Interviewer: The target is acylphosphatase from Motilimonas: MAHIGVEVLVSGVVQGVGFRFFTTREAEKLEITGHVSNLADGDVRVEAYGDPANIKTLLAWLEHGPNSAKVAHLVAKEIPFKQVHAFTVE

The starting nanobody, numbered sequentially along its chain, is: QVQLVESGGGLVQAGDSLRLSCAASGRTSPIAAMAWFRQAPGKEREFVAAIRWSDGSTYYADSVRGRFTISKDNAKNTVNLRMNSLKSEDTAIYYCAATRLKSGGIIAREFLYDYWGQGTQVTVSS

In silico complex, binder last:
Amino acid sequence: MAHIGVEVLVSGVVQGVGFRFFTTREAEKLEITGHVSNLADGDVRVEAYGDPANIKTLLAWLEHGPNSAKVAHLVAKEIPFKQVHAFTVE
Amino acid sequence: QVQLVESGGGLVQAGDSLRLSCAASGRTSPIAAMAWFRQAPGKEREFVAAIRWSDGSTYYADSVRGRFTISKDNAKNTVNLRMNSLKSEDTAIYYCAATRLKSGGIIAREFLYDYWGQGTQVTVSS
């Protein structure tokens, strides 16, 4: 199966709650590469590349995030696949 | 689990209209979006239209823009696809699909959808 790329914007109580750390852990389990970052507006941005089924699993996890987070909104859009070697925090 | 049943397919002539319906049953809450996909013989399944449940936003493939209208009936957990000005290239099996995932700009991607109907045949003759 061809790998795909998605950009995900996560809003809510999502910064300062371990969101980026736990997102990295989930992505690694799913063999997803890319990165997660905090945005100035308080959102978290995820750029993810991987198998469509694994991307879907990550999206389902991101809708709730870690226990300390409160996800209000999640918006995903497809982006061109980019070959990167790991999933990082930026 | 969610079961989806399509209805309304048939044989029509170019220029005609058809209305497809898809009824969702079982554990339907909280469905986030419903969509129609279609598959012509020898081709991959392609996106037709989708509707987001929370706000009723609609999305269409370019090939059907202006001719097809998707709508929902909140009380019946039903989506409809009104297909006007049908062309021979609209001939396909039409599948209803549903997802629980909030989707934004990937609502047109097949992998987003967990629940699928059996399909209903639409044939448009010249």
């Amino acid at each position: 199966m061809a790998h795909i790329g998605v950009e995900v914007l996560v809003s809510g109580v999502v910064q300062g709650v371990g969101f980026r750390f736990f997102t990295t852990r989930e992505a690694e389990k799913l063999e997803i590469t890319g990165h997660v970052s905090n945005l100035a507006d308080g959102d978290v941005r995820v750029e993810a590349y991987g198998d469509p089924a694994n991307i879907k699993t990550l999206l389902a996890w991101l809708e709730h995030g870690p226990n300390s987070a409160k996800v209000a909104h999640l918006v995903a859009k497809e982006i061109p696949f980019k070959q990167v070697h790991a999933f990082t925090v930026e | 689990q969610v079961q989806l049943v399509e209805s309304g397919g048939g044989l029509v002539q170019a220029g005609d209209s058809l209305r497809l319906s898809c009824a969702a049953s079982g554990r339907t809450s909280p469905i986030a979006a419903m969509a129609w996909f279609r598959q012509a013989p020898g081709k991959e399944r392609e996106f037709v239209a989708a509707i987001r449940w929370s706000d009723g936003s609609t999305y269409y493939a370019d090939s059907v823009r202006g001719r097809f209208t998707i709508s929902k009936d909140n009380a019946k957990n039903t989506v409809n696809l009104r297909m006007n000005s049908l062309k021979s290239e609209d001939t396909a099996i039409y599948y209803c699909a549903a997802t629980r995932l909030k989707s934004g700009g990937i609502i047109a991607r097949e992998f987003l959808y967990d629940y699928w109907g059996q399909g209903t045949q639409v044939t448009v003759s010249s």

All structures and binding effects here are computed predictions, not measurements.

What does L101I/R109I/F111T do to the binder?

Designer: It is predicted to bind much more weakly than the start. In the binder's original CDR3 loop, Leu101 rests on target Lys56 and Ala60, Arg109 forms a salt bridge with target Glu78, and Phe111 lies against target Ile4, Pro52 and Lys56. The variant has no reliable pose, so no single loss can be blamed.

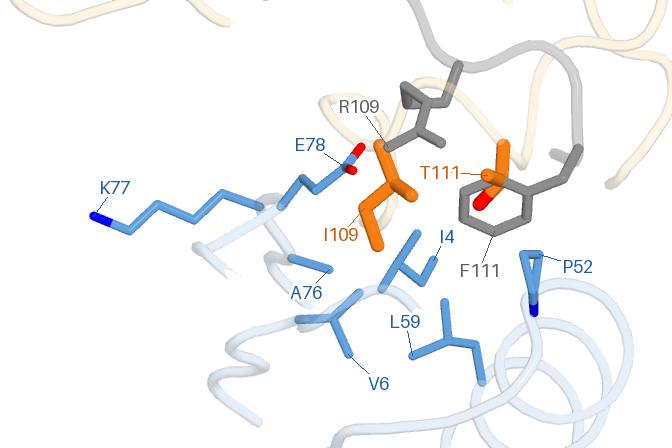
F111T and R109I near target Ile4, Pro52 and Glu78, with old side chains gray, new ones orange and target residues blue. Only one of the repeated predictions is pictured each time, with dashes for its possible hydrogen bonds; the text follows the consensus of the predictions, so the two can differ.

Interviewer: What about R100Y/L101I?

Designer: It scores below the start. Binder Arg100 only grazes target Glu63, while isoleucine branches closer to the backbone than leucine and may fit target Lys56 and Ala60 less well. Without a dependable structure, that remains a guess.

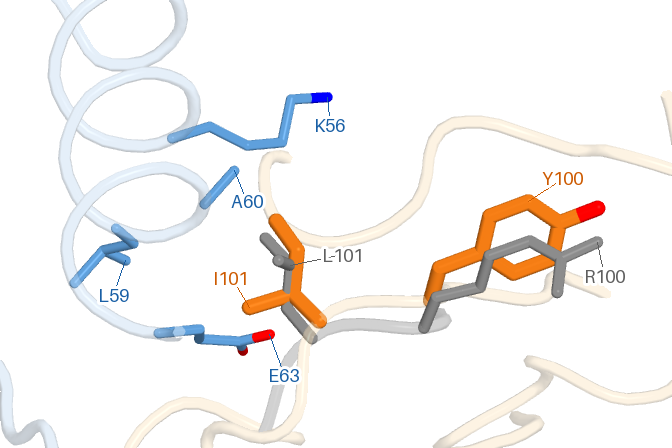
L101I and R100Y beside target Lys56, Ala60 and Glu63.

Interviewer: And G104R/D114E?

Designer: It comes out far behind the start in the prediction. Arginine adds bulk near target Ala76, and glutamate lengthens the side chain that forms a salt bridge with target Lys56. Either might disturb the fit, but the new contacts are uncertain.

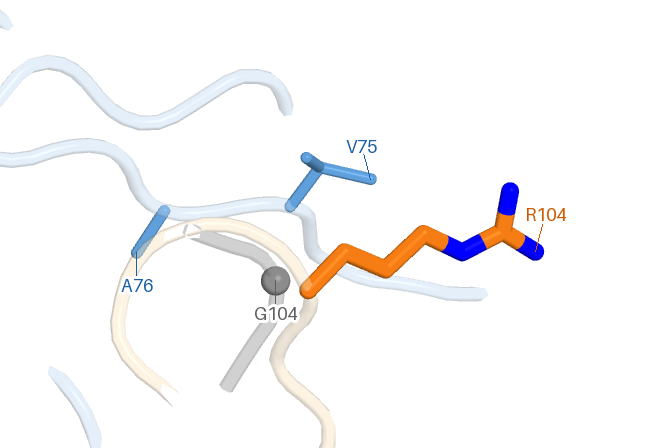
G104R beside target Val75 and Ala76.

Interviewer: How does G104L/R109L/F111V fare?

Designer: The predicted effect is negative. The variant gives up the charge facing target Glu78 and the ring against target Ile4 and Pro52. Both losses may matter, though no clear pose emerges.

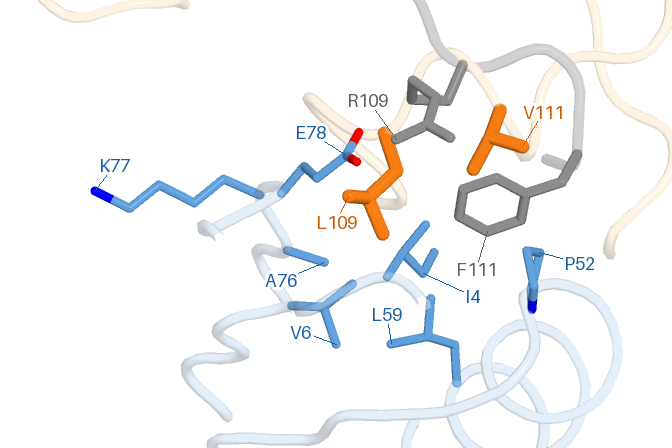
F111V and R109L near target Ile4, Pro52 and Glu78.

Interviewer: What about L101T/K102H/D114E?

Designer: It scores far below the start, which remains the running best. Threonine offers target Ala60 less hydrophobic surface, histidine replaces a lysine lying against target Glu63, and the partner of target Lys56 is lengthened again. The modelled complex is too uncertain to separate these effects.

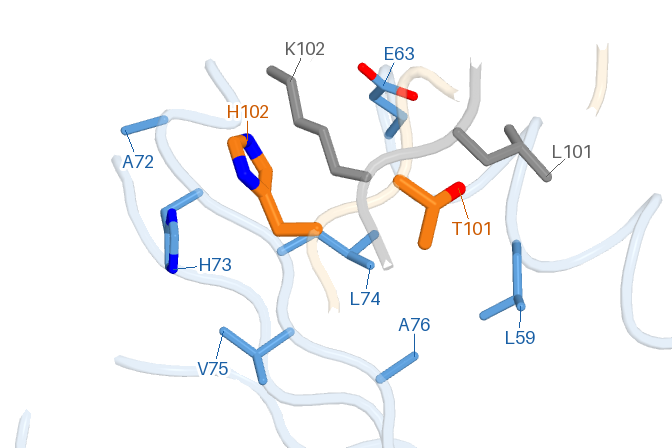
L101T and K102H near target Leu59, Glu63 and Leu74.

Interviewer: What happens with G104K/F111W/L112F?

Designer: It is predicted to bind more tightly and becomes the running best. Binder Trp111 keeps phenylalanine's contacts, reaches target Val6, Ile55 and Leu59, and hydrogen-bonds to target Glu78. Its larger ring, with an NH donor, seems suited to a hydrophobic patch with an acidic edge.

Binder Lys104 pairs backbone to backbone with target Leu74 and Ala76, while binder Gly105 loses its bond to that alanine. Binder Leu101 gains contact with target Leu59, and position 112 still only brushes target Lys56. The substitutions arrive together, so none earns sole credit.

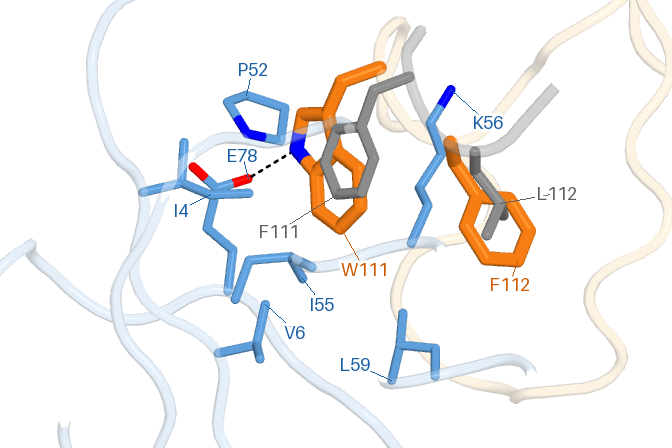
F111W and L112F near target Ile4, Val6, Lys56, Leu59 and Glu78.

Interviewer: What does G105S do on that background?

Designer: It is predicted to boost binding and is carried forward. Glycine hardly meets the target, whereas the serine hydroxyl bonds to the backbone of target Ala76. Binder Ser103 also gains a bond to that alanine as binder Lys104 loses one, so the benefit may involve the whole stretch of loop.

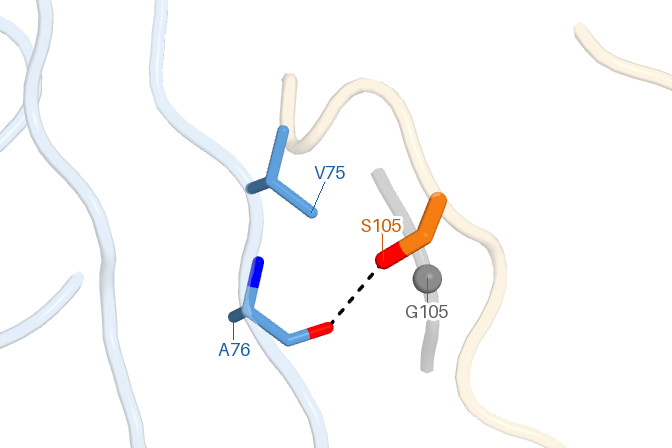
G105S beside target Val75 and Ala76.

Interviewer: And S103T/Y113F?

Designer: It comes out ahead in the prediction, making it the running best. Binder residue 103 trades its hydrogen bond to target Ala76 for contact with target Leu74, plausibly through threonine's extra methyl. Binder residue 113 bonds to target Lys56 through its backbone, so that link survives losing the hydroxyl.

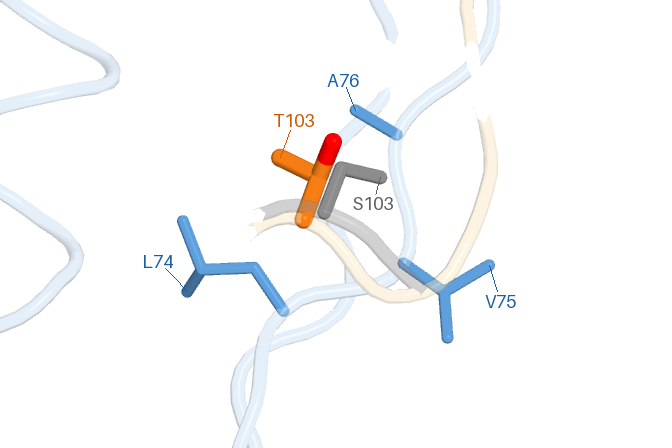
S103T beside target Leu74, Val75 and Ala76.

Interviewer: How about S105G/A108G/F113Y?

Designer: This variant scores above the running best and replaces it. The serine's bond disappears, but binder Lys104 regains its backbone bond to target Ala76, and binder Thr103 bonds to target Glu63 through both backbone and side chain. Binder residue 108 has no lasting target contact either way, and 113 keeps its backbone bond. The glycines may let the loop settle differently, though no substitution is isolated.

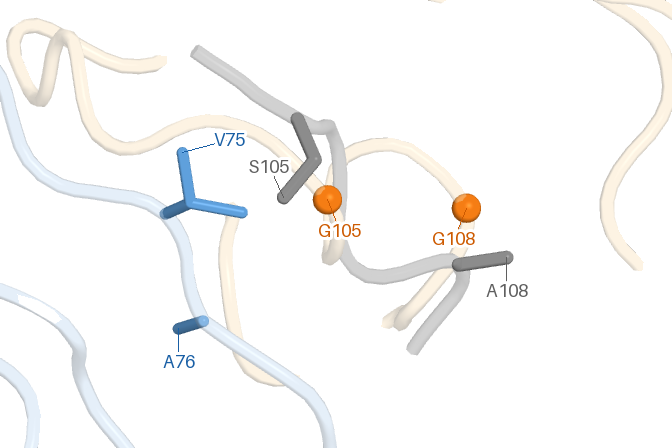
S105G and A108G with target Val75 and Ala76.

Interviewer: What does W111V do?

Designer: It is predicted to diminish binding greatly. Valine keeps the backbone bond to target Lys56 and touches target Pro52 and Ala53, but loses tryptophan's contacts with target Ile4, Val6, Ile55, Leu59 and Glu78. This single substitution suggests that filling the patch matters a great deal.

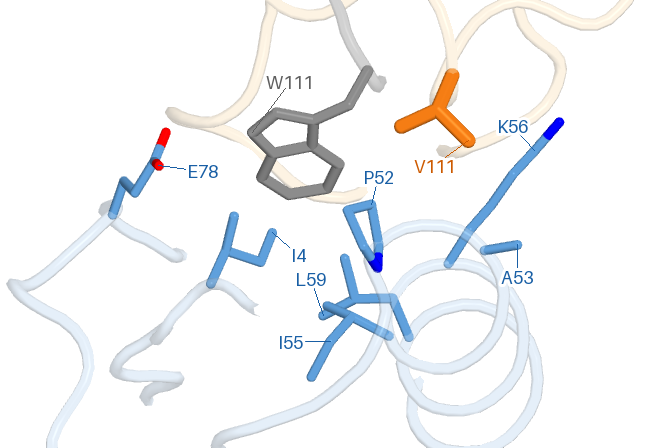
W111V among target Ile4, Pro52, Ala53, Leu59 and Glu78.

Interviewer: And L101Q?

Designer: It comes out behind in the prediction. Glutamine still lies against target Lys56 and Ala60 and adds a hydrogen bond to that lysine's backbone, but loses target Leu59. The polar bond apparently does not repay the lost hydrophobic contact.

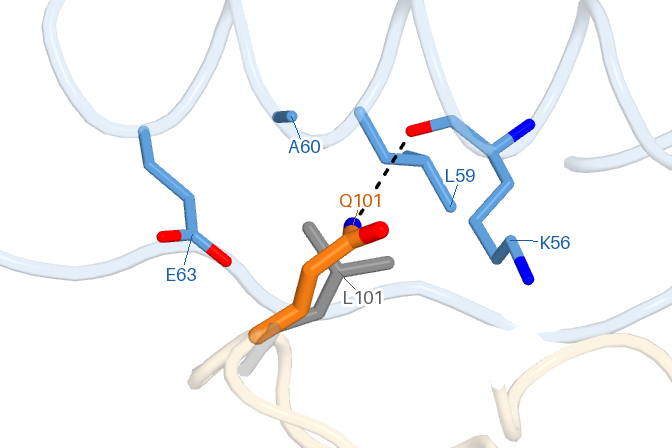
L101Q beside target Lys56, Leu59 and Ala60.

Interviewer: What about L101P/K102R/Y113Q?

Designer: The predicted effect is strongly negative. Proline removes the leucine side chain from the target helix and restricts the backbone, perhaps disturbing the neighbouring bond from binder residue 102 to target Glu63. No trustworthy pose is available to confirm this.

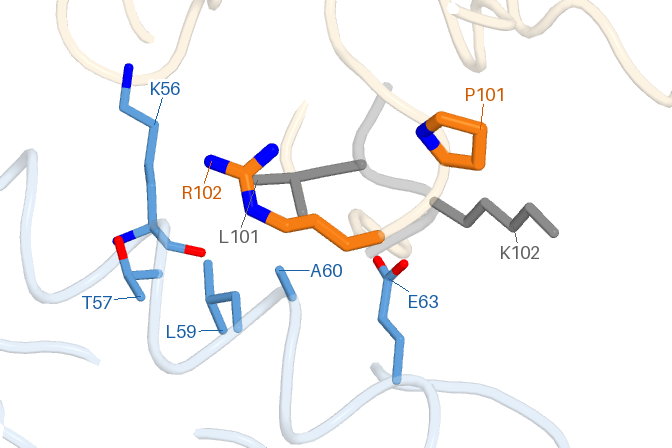
L101P and K102R, laid onto the earlier design's pose, near target Leu59, Ala60 and Glu63.

Interviewer: How does L101R fare?

Designer: It scores far below the running best. Arginine gains a salt bridge with target Glu63 but stops touching target Lys56 and Leu59. Binder Thr103 also loses both bonds to that glutamate, and binder Trp111 loses target Leu59. The new charge pair seems to displace more useful interactions.

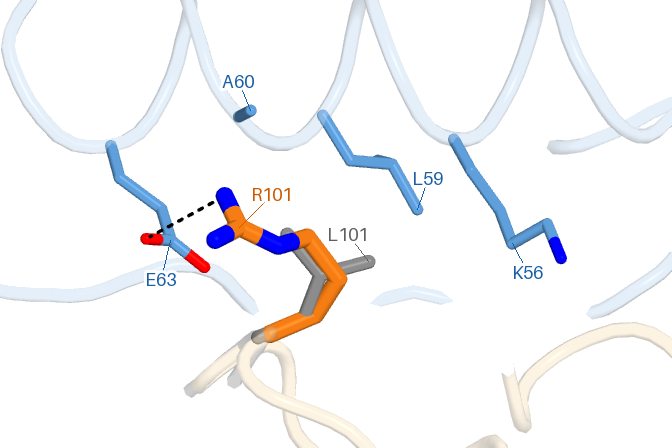
L101R beside target Leu59, Ala60 and Glu63.

Interviewer: And G105Y?

Designer: It is predicted to bind much more weakly. Where glycine only skims target Ala76, tyrosine rests on target Val75. Elsewhere, binder Trp111 stops packing against target Lys56 and binder Tyr113 loses its bond to it. Since serine was favored here earlier, the ring's bulk may be shifting the loop.

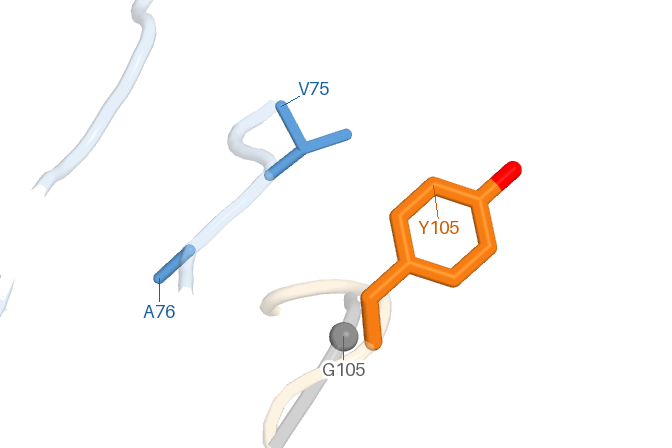
G105Y beside target Val75 and Ala76.

Interviewer: What happens with G105E/R109E/Y113T?

Designer: It falls far behind in the prediction. Replacing binder Arg109 with glutamate puts a like charge where target Glu78 had a salt-bridge partner. Repulsion is plausible, but three substitutions and an unresolved placement leave the cause open.

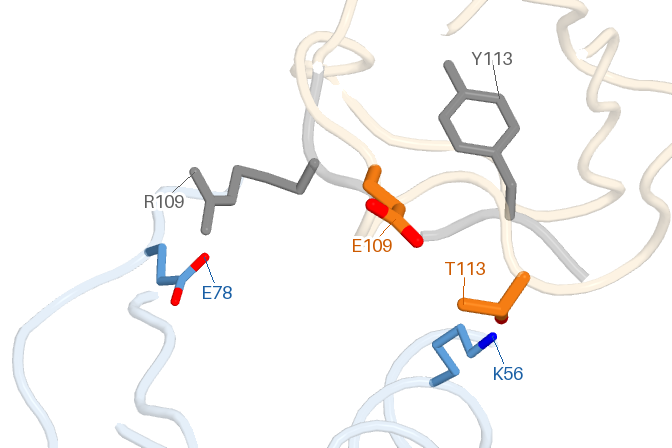
Y113T and R109E, laid onto the earlier design's pose, near target Lys56 and Glu78.

Interviewer: How about L101R/F112D/D114T?

Designer: Predicted binding diminishes sharply. L101R is already costly alone, and threonine removes the charge through which binder Asp114 pairs with target Lys56. The variant's contacts are unreliable, so the share of each substitution is unknown.

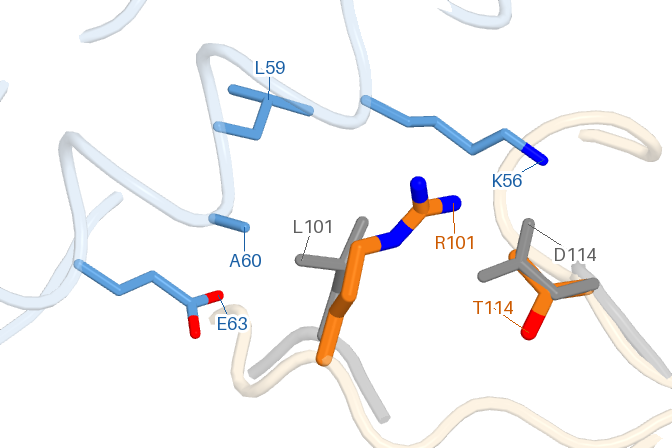
L101R and D114T, laid onto the earlier design's pose, near target Lys56, Leu59 and Glu63.

Interviewer: And L101Y/K102H/Y113D?

Designer: It scores far below the running best. Tyrosine may be too large for leucine's place against target Leu59 and Ala60. Binder residues 102 and 113 bond through their backbones in the running best, and without a settled pose the contacts cannot explain their part.

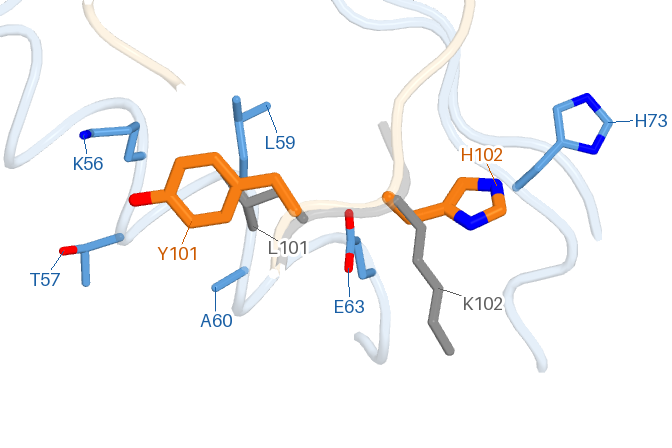
L101Y and K102H, laid onto the earlier design's pose, near target Leu59, Ala60 and Glu63.

Interviewer: Which design is best overall?

Designer: The one carrying S103T/G104K/A108G/F111W/L112F relative to the start. It has a confidently modelled interface and is predicted to bind far more tightly than the starting nanobody.

Its sequence is: QVQLVESGGGLVQAGDSLRLSCAASGRTSPIAAMAWFRQAPGKEREFVAAIRWSDGSTYYADSVRGRFTISKDNAKNTVNLRMNSLKSEDTAIYYCAATRLKTKGIIGREWFYDYWGQGTQVTVSS

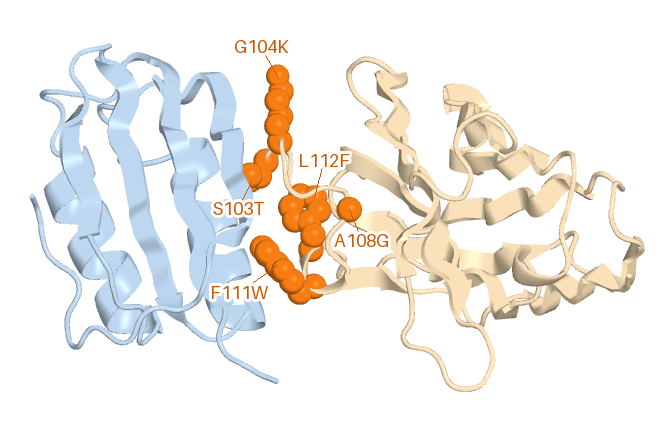
The final complex, with the target pale blue, the binder pale orange and side chains that differ from the start as orange spheres.

Interviewer: What does this target want from a binder?

Designer: The predictions favor two hydrophobic anchors in CDR3. Tryptophan at 111 fills the patch around target Ile4, Val6, Ile55 and Leu59 while bonding to target Glu78, and leucine at 101 lies along the target helix. Binder Arg109 and Asp114 supply charges complementary to target Glu78 and Lys56, although neither is ever changed alone.

Between the anchors, the favored loop bonds to target Glu63 through binder Lys102 and Thr103, and pairs the backbone of binder Lys104 with target Leu74 and Ala76. Binder position 105 does best small, as glycine or serine.

The predictions argue against shrinking residue 111, putting polar or charged side chains at 101, adding bulk at 105 and, less certainly, disrupting either salt bridge.